# Fitting a nanobody to an acidic helical surface

How can a binder grip a surface where carboxylates lie among hydrophobic side chains? Covering the hydrophobic groups releases water favorably, but covering a charge is costly unless it finds a polar partner. This is the problem at a largely helical site on the stress responsive alpha/beta barrel protein from Mucilaginibacter.

Target: MITDAFVHNVFFWLKNPADTATFVEGVKGLANIKHLRDVHVGVPVPSDKPIIESSYHVSLLTIFNSVEDHDLYQVDPIHEDFLANYVKQYVERVMVTDSVDA

Starting nanobody: QVQLVESGGGLVQAGGSLRLSCAASGFTGSIDFLRWYRQAPGKEREWVAAIRVDRDATYYADSVKGRFTISRDNAKNTVYLQMNSLKPEDTAVYYCNVREWLDNRGVDSYWGQGTQVTVSA

Here is the predicted structure of the unmutated complex.
Amino acid sequence: MITDAFVHNVFFWLKNPADTATFVEGVKGLANIKHLRDVHVGVPVPSDKPIIESSYHVSLLTIFNSVEDHDLYQVDPIHEDFLANYVKQYVERVMVTDSVDA
Amino acid sequence: QVQLVESGGGLVQAGGSLRLSCAASGFTGSIDFLRWYRQAPGKEREWVAAIRVDRDATYYADSVKGRFTISRDNAKNTVYLQMNSLKPEDTAVYYCNVREWLDNRGVDSYWGQGTQVTVSA
């Protein structure tokens, strides 16, 4: 069980789905930020079930030991470069969920 | 139109203090951080301090912890950087920065023009 965690989960819809591979390279660069506990970068599994959201193009799951570590991740120069060079250029829509232990 | 106006820089002796201000206006989206960065001649821009707006949490680079304090005035949309125990290594142009989320569509980052801080030995 993942415990003592701040979980930051992000789903990206791209302006042009053909840019998915390039955008994934940018997202993977975030793994270099030292405040992360763990990270997963994904693409949707295709599904026609209404309950399964699969219309996004890239998913990012980041796990932190605290809210402080998450905030430090957000201000890191690598994160700022990601926003400026990848999100602004490629992303049409984003959805974010933040959670802590129940 | 987004505007960021820094002030408060100057020349100061080592061990001295300065207080930087940044007046922010013209935002139409959600702001998550108010931040200070600096850039010394010939070096890359580095992060100095941040305040997370929704919970007033403050964060500092290791090189300034205990010497610098970030704060804000919600009524004036102004962010401050109180710099104490200044060292020659703190010499840089200091930039105010704001990130604005435009609903769920994206993010813009805005930079001030910068204010020079010079700390003499």

All structures and binding effects here are computed estimates, presumably reasonable but never measured. Numbering is sequential along each chain, not by an antibody scheme. Mutations are always in the binder, and each mutant is built from and compared with the reference, the best design so far.

## 1. L34M/R105Y/V107A/S109N

L34 has no stable target contact. In CDR3, R105 grazes target V91, E92 and R93, V107 rests on target L83, and S109 hydrogen-bonds to target E80. Is this mutant predicted to bind more strongly, more weakly or about the same?

About the same. M34 stays uninvolved, Y105 and A107 make only glancing contacts, and N109 keeps the hydrogen bond. Thinner packing at target L83 seems tolerable in this combination.

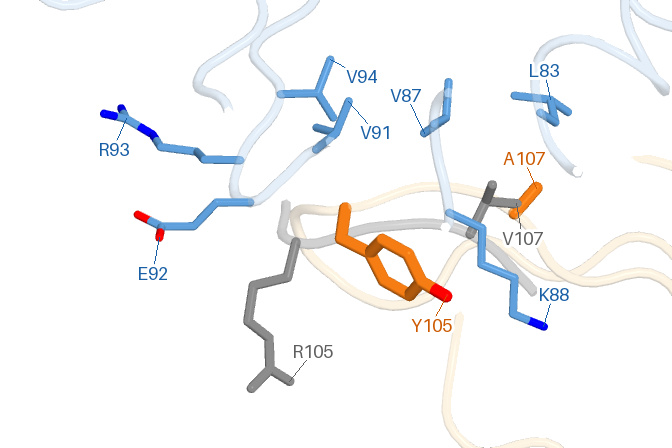
R105Y and V107A near target L83, V91 and E92, with old side chains gray, new ones orange and target residues blue. Each close-up shows one of several predicted models, with close polar atoms joined by dashes; the discussion ignores those that don't recur across predictions.

## 2. F33K/R52H/Y59K/S109N

F33 in CDR1 lies against target D71, Q74 and V75. In CDR2, R52 salt-bridges target D71, while Y59 hydrogen-bonds to it and covers target E68 and L72. S109 bonds to target E80. What is the expected outcome of replacing all four?

Probably much diminished binding. The mutant has no reliable modelled placement. Losing both aromatic rings may be responsible, though neither change is isolated.

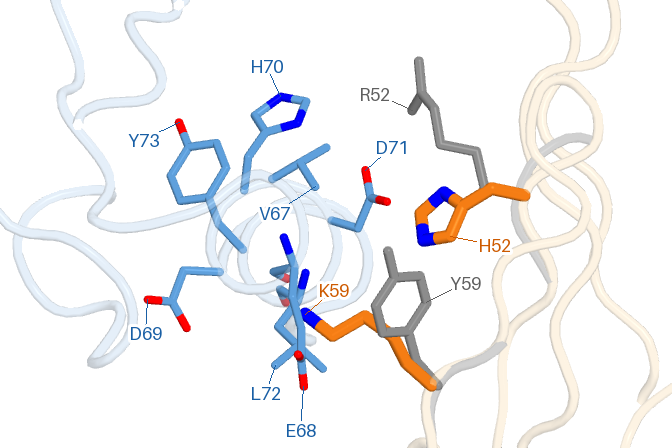
Y59K and R52H, overlaid on the reference pose, near target E68, D71 and L72.

## 3. R55N

R55 in CDR2 also forms a salt bridge with target D71. Would an asparagine mutant be preferred over the reference?

No, neither is predicted to bind better. N55 has no lasting contact, so the bridge appears dispensable, at least while R52 pairs with the same carboxylate.

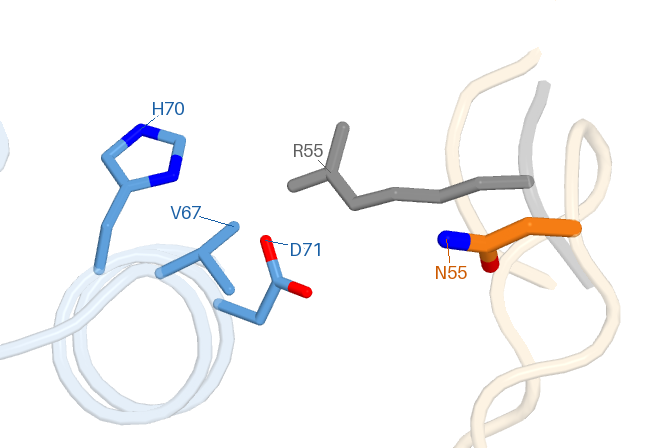
R55N beside target V67, H70 and D71.

## 4. R52D/Y59D/R99I/N104E

R52 and Y59 engage target D71. In CDR3, R99 hydrogen-bonds to target Q74 and leans on target L83, while N104 pairs backbone to backbone with target V94. What do these mutations do to affinity?

They lower predicted affinity sharply, leaving no dependable pose. A plausible cause is repulsion between the added carboxylates and an already acidic surface.

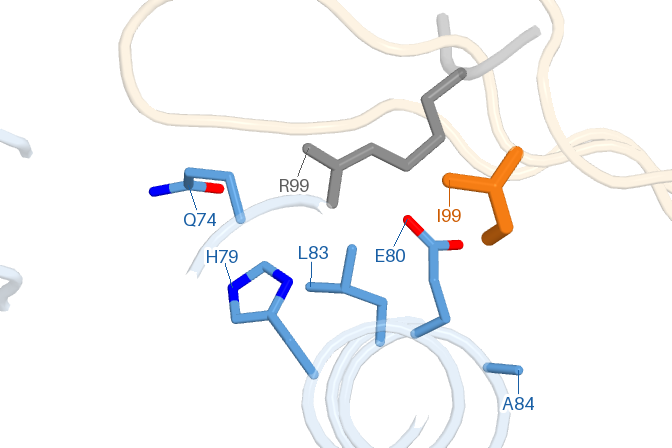
R99I near target Q74, E80 and L83.

## 5. R105K/S109A

R105 skims target V91 through R93, and S109 hydrogen-bonds to target E80. How is affinity affected by this pair?

There is no discernible computed effect. K105 brushes target E92 and A109 loses contact, suggesting that the serine's hydrogen bond contributes little.

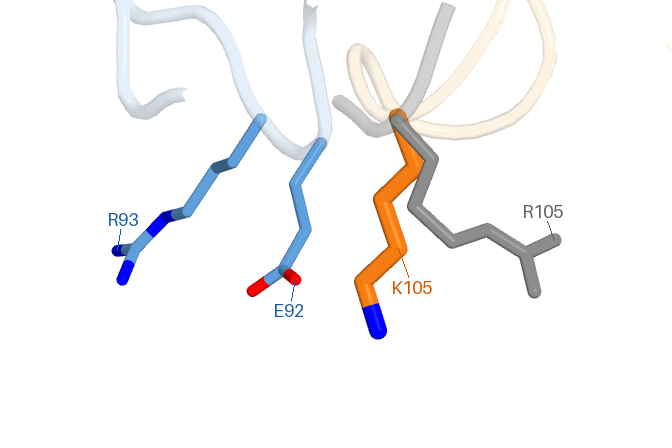
R105K beside target E92 and R93.

## 6. R52N

R52 shares target D71 with R55, each forming a salt bridge. Does asparagine at 52 favor binding or disfavor it?

It favors predicted binding, and this mutant becomes the reference. N52 sits against target D71 and hydrogen-bonds to it, while binder W101 gains packing with target V96. A compact amide may satisfy the carboxylate without crowding positive charges around it.

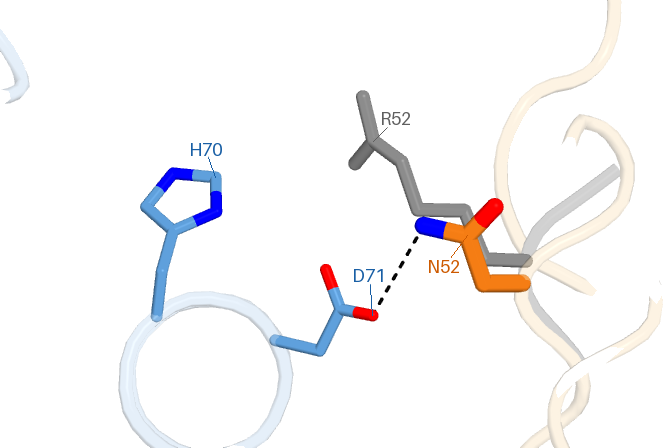
R52N beside target H70 and D71.

## 7. S109Y

S109 offers a small hydroxyl-bearing side chain to target E80. Does the tyrosine mutant belong with stronger, weaker or unchanged binders?

With the weaker ones, by prediction. Y109 keeps the hydrogen bond and presses against target E80 and L83, and binder R99 gains contacts. However, binder R35, Y37 and W47 lose contacts at target V75 and L72. The ring may be too bulky beside the carboxylate.

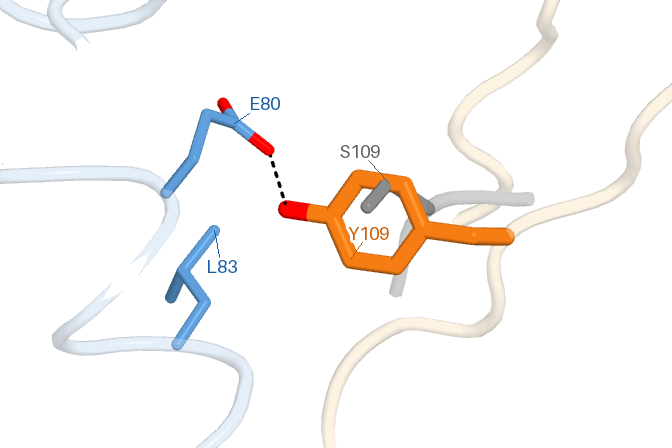
S109Y beside target E80 and L83.

## 8. R35H/R55D

R35 in CDR1 salt-bridges target E80, touches target V75 and hydrogen-bonds to the backbone of target Q74. R55 meets target V67 and D71. What should be expected of this pair?

Probably diminished binding. H35 retains only the V75 contact, and D55 puts a negative charge near target D71. Both the lost salt bridges and the repulsion could contribute.

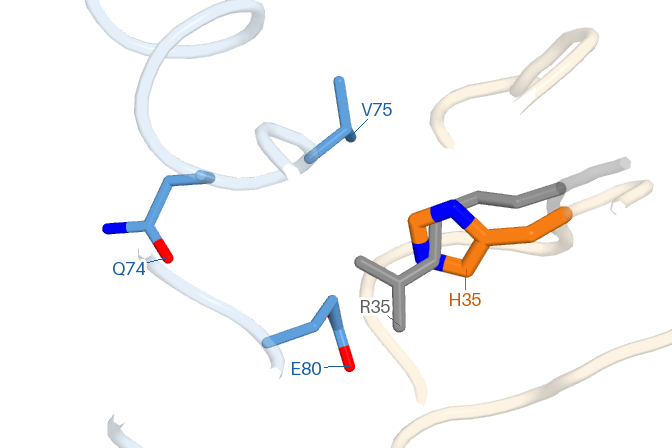
R35H near target Q74, V75 and E80.

## 9. F33I/N52T/R99T/V107I

F33 spans target D71, Q74 and V75. N52 and R99 hydrogen-bond to target D71 and Q74, respectively, and V107 contacts target L83. Would this mutant be preferred for engaging the target?

No, the reference is predicted to bind better. I107 preserves its packing, but I33 no longer reaches target D71, both threonines make only faint contact, and binder D108 loses its salt bridge to target K88. The shorter side chains probably leave polar groups unsatisfied.

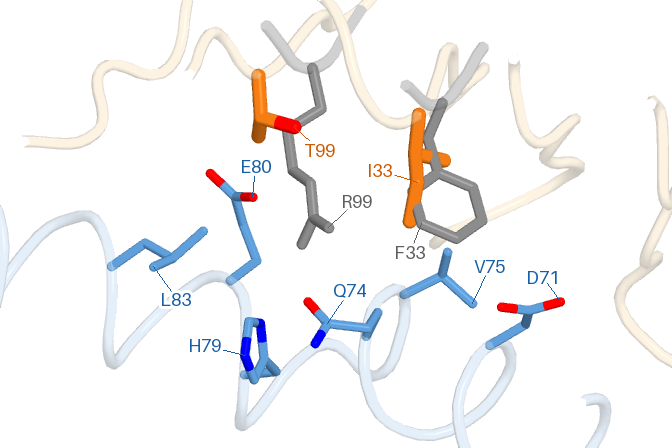
F33I and R99T near target D71, Q74, V75 and L83.

## 10. G106A/S109N

G106 in CDR3 lightly touches target V94, and S109 bonds to target E80. What happens to affinity when both change?

Predicted affinity rises, and both mutations enter the reference. A106 has no stable contact, N109 keeps the hydrogen bond, and binder R99 gains a salt bridge to target E80. The contacts do not settle why: the same shifts around R99 accompany the poorer mutant 7, and S109N brings no evident gain in mutant 1. Alanine may stiffen the loop.

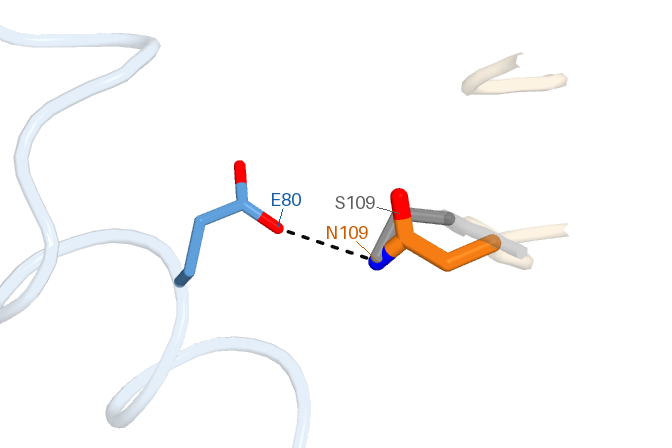
S109N beside target E80.

## 11. R35S/Y59W/R99Y/V107S

R35 and R99 now both salt-bridge target E80. Y59 covers target E68, D71 and L72, and V107 meets target L83. What effect do these four mutations have?

Computed affinity decreases greatly, and no trustworthy pose emerges. Removing both positive partners of target E80 is a likely cause, though the other mutations may share the blame.

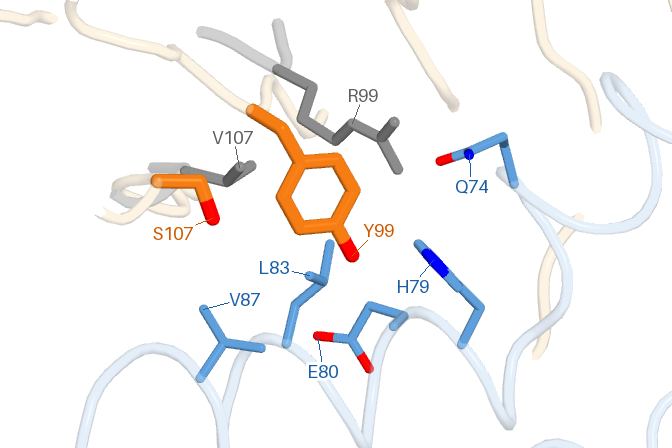
R99Y and V107S near target Q74, E80 and L83.

## 12. R105L/N109L

R105 grazes target V91 and E92, while N109 hydrogen-bonds to target E80. Do two leucines favor binding or disfavor it?

They strongly disfavor it in the prediction. L105 remains peripheral, while L109 lies against target E80 and L83 without a hydrogen bond. Since alanine at 109 is tolerated in mutant 5, the likelier problem is covering a carboxylate with a large nonpolar group.

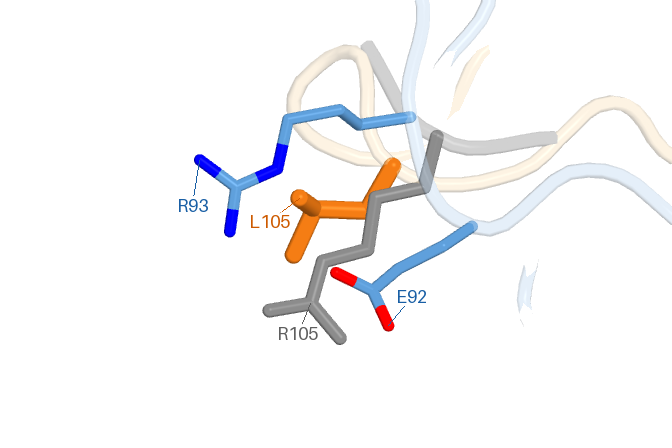
R105L beside target E92 and R93.

## 13. Y59F

Y59 rests on target E68, D71 and L72 and hydrogen-bonds to D71. Without its hydroxyl, is the binder stronger, weaker or unchanged?

Essentially unchanged, as modelled, so the reference keeps tyrosine. F59 contacts target D71, L72 and V75, which suggests that the ring can serve without the hydrogen bond.

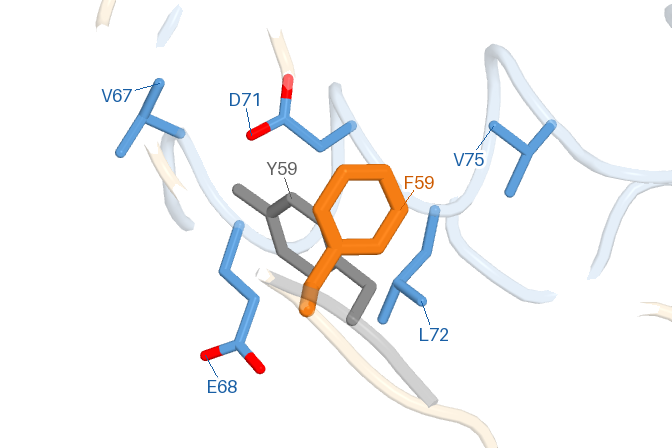
Y59F near target E68, D71, L72 and V75.

## 14. N104I/R105Y

N104 makes a backbone hydrogen bond with target V94, and R105 brushes target V91 and E92. What binding outcome is expected here?

Probably weaker binding. I104 lies against target V94 without the backbone bond, and Y105 settles on target E92 and R93. The added packing apparently fails to compensate for a shifted loop.

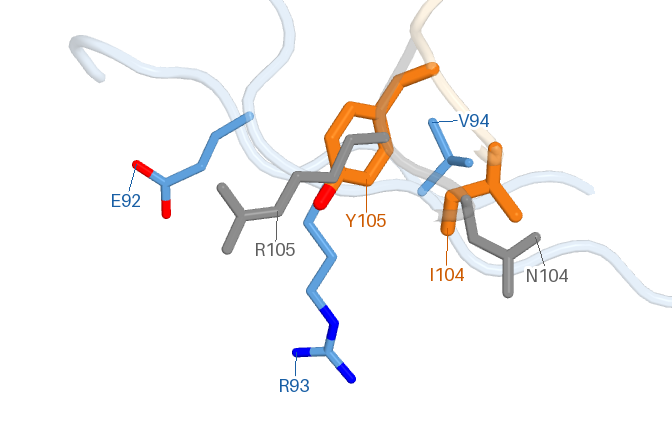
R105Y and N104I beside target E92, R93 and V94.

## 15. F33R/D108Q

F33 covers target D71, Q74 and V75, while D108 in CDR3 salt-bridges target K88. Would this mutant be chosen over the reference?

No, the reference is predicted to bind far better. The mutant cannot be placed with confidence. As in mutant 2, a positive charge may substitute poorly for the ring at 33, although losing the charge at 108 could also matter.

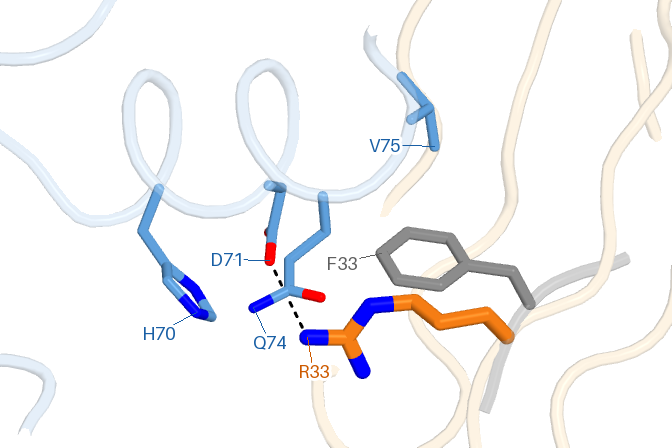
F33R near target D71, Q74 and V75.

## 16. R99P/W101L

R99 engages target Q74, E80 and L83, while W101, also in CDR3, just reaches target V94. What does this pair do to affinity?

It lowers computed affinity steeply. Neither new residue holds a contact, and gains by binder R35 and R55 evidently fall short. Proline removes the arginine's interactions and may also distort the base of the loop.

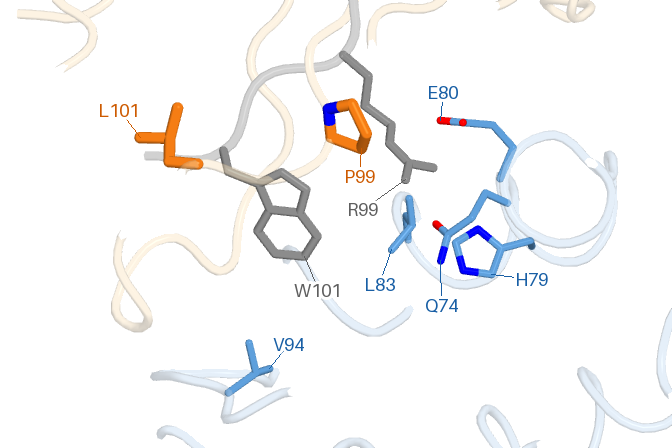
R99P and W101L near target Q74, E80, L83 and V94.

## 17. L102F/R105Y/A106P/V107G

In CDR3, L102 and A106 have no lasting contacts, R105 skims target V91 and E92, and V107 rests on target L83. How does affinity respond to this set?

Predicted affinity increases, and all four mutations join the reference. Y105 lies against target V91 and hydrogen-bonds to its backbone, P106 covers target L83 and V87, and the G107 backbone bonds to target K88. F102 finds no steady partner, and binder R99 loses its bonds to target Q74. Proline and glycine may reshape the loop to seat the tyrosine, which brings no evident gain in mutants 1 and 14, but no mutation can be credited alone.

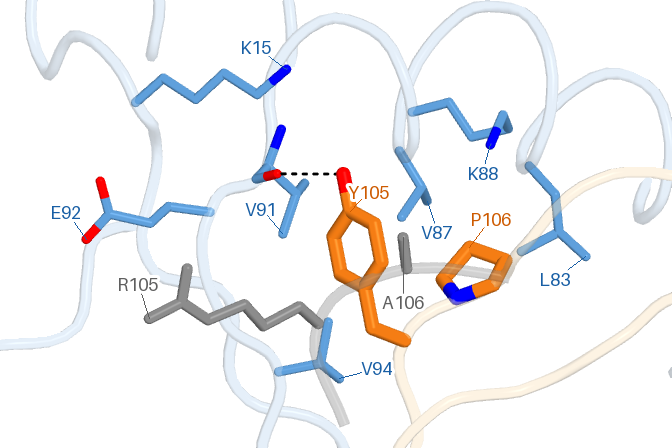
R105Y and A106P near target L83, V87, K88 and V91.

## 18. R55Y/P106T

R55 touches target V67 and salt-bridges target D71, while P106 sits on target L83 and V87. Does replacing them favor binding or disfavor it?

It disfavors modelled binding. Y55 hydrogen-bonds to target D71, T106 reaches only target L83, and binder Y105 loses its hold on target V91. Given the earlier tolerance of R55N, losing proline is a plausible cause, though it is not isolated.

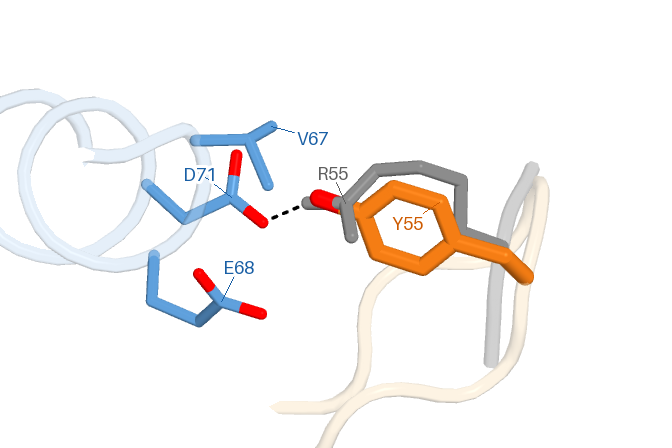
R55Y beside target V67, E68 and D71.

## What this target wants

The best design is mutant 17, predicted to bind far better than the start. It carries R52N/L102F/R105Y/G106P/V107G/S109N.

Final sequence: QVQLVESGGGLVQAGGSLRLSCAASGFTGSIDFLRWYRQAPGKEREWVAAINVDRDATYYADSVKGRFTISRDNAKNTVYLQMNSLKPEDTAVYYCNVREWFDNYPGDNYWGQGTQVTVSA

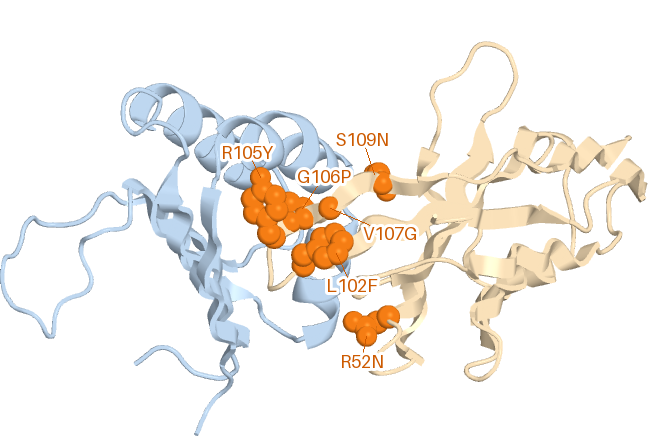
The final complex, with the target pale blue, the binder pale orange and side chains that differ from the start as orange spheres.

Along the target helix bearing D71 and V75, the predictions favor aromatic rings at binder positions 33 and 59, with the hydroxyl at 59 optional. Asparagine is preferred to arginine at 52, the only gain traced to a single mutation. Around target E80, they favor binder R35 and R99 and a small residue such as asparagine at 109.

In CDR3, they favor Y105, P106 and G107 as a group, fitted against target L83, V87, K88 and V91, with binder D108 paired to that lysine. They argue against acidic residues near target D71, positive charges at binder 33, bulky residues at 109 and removal of the arginines at 35 and 99, although most of these warnings rest on mutants with several changes.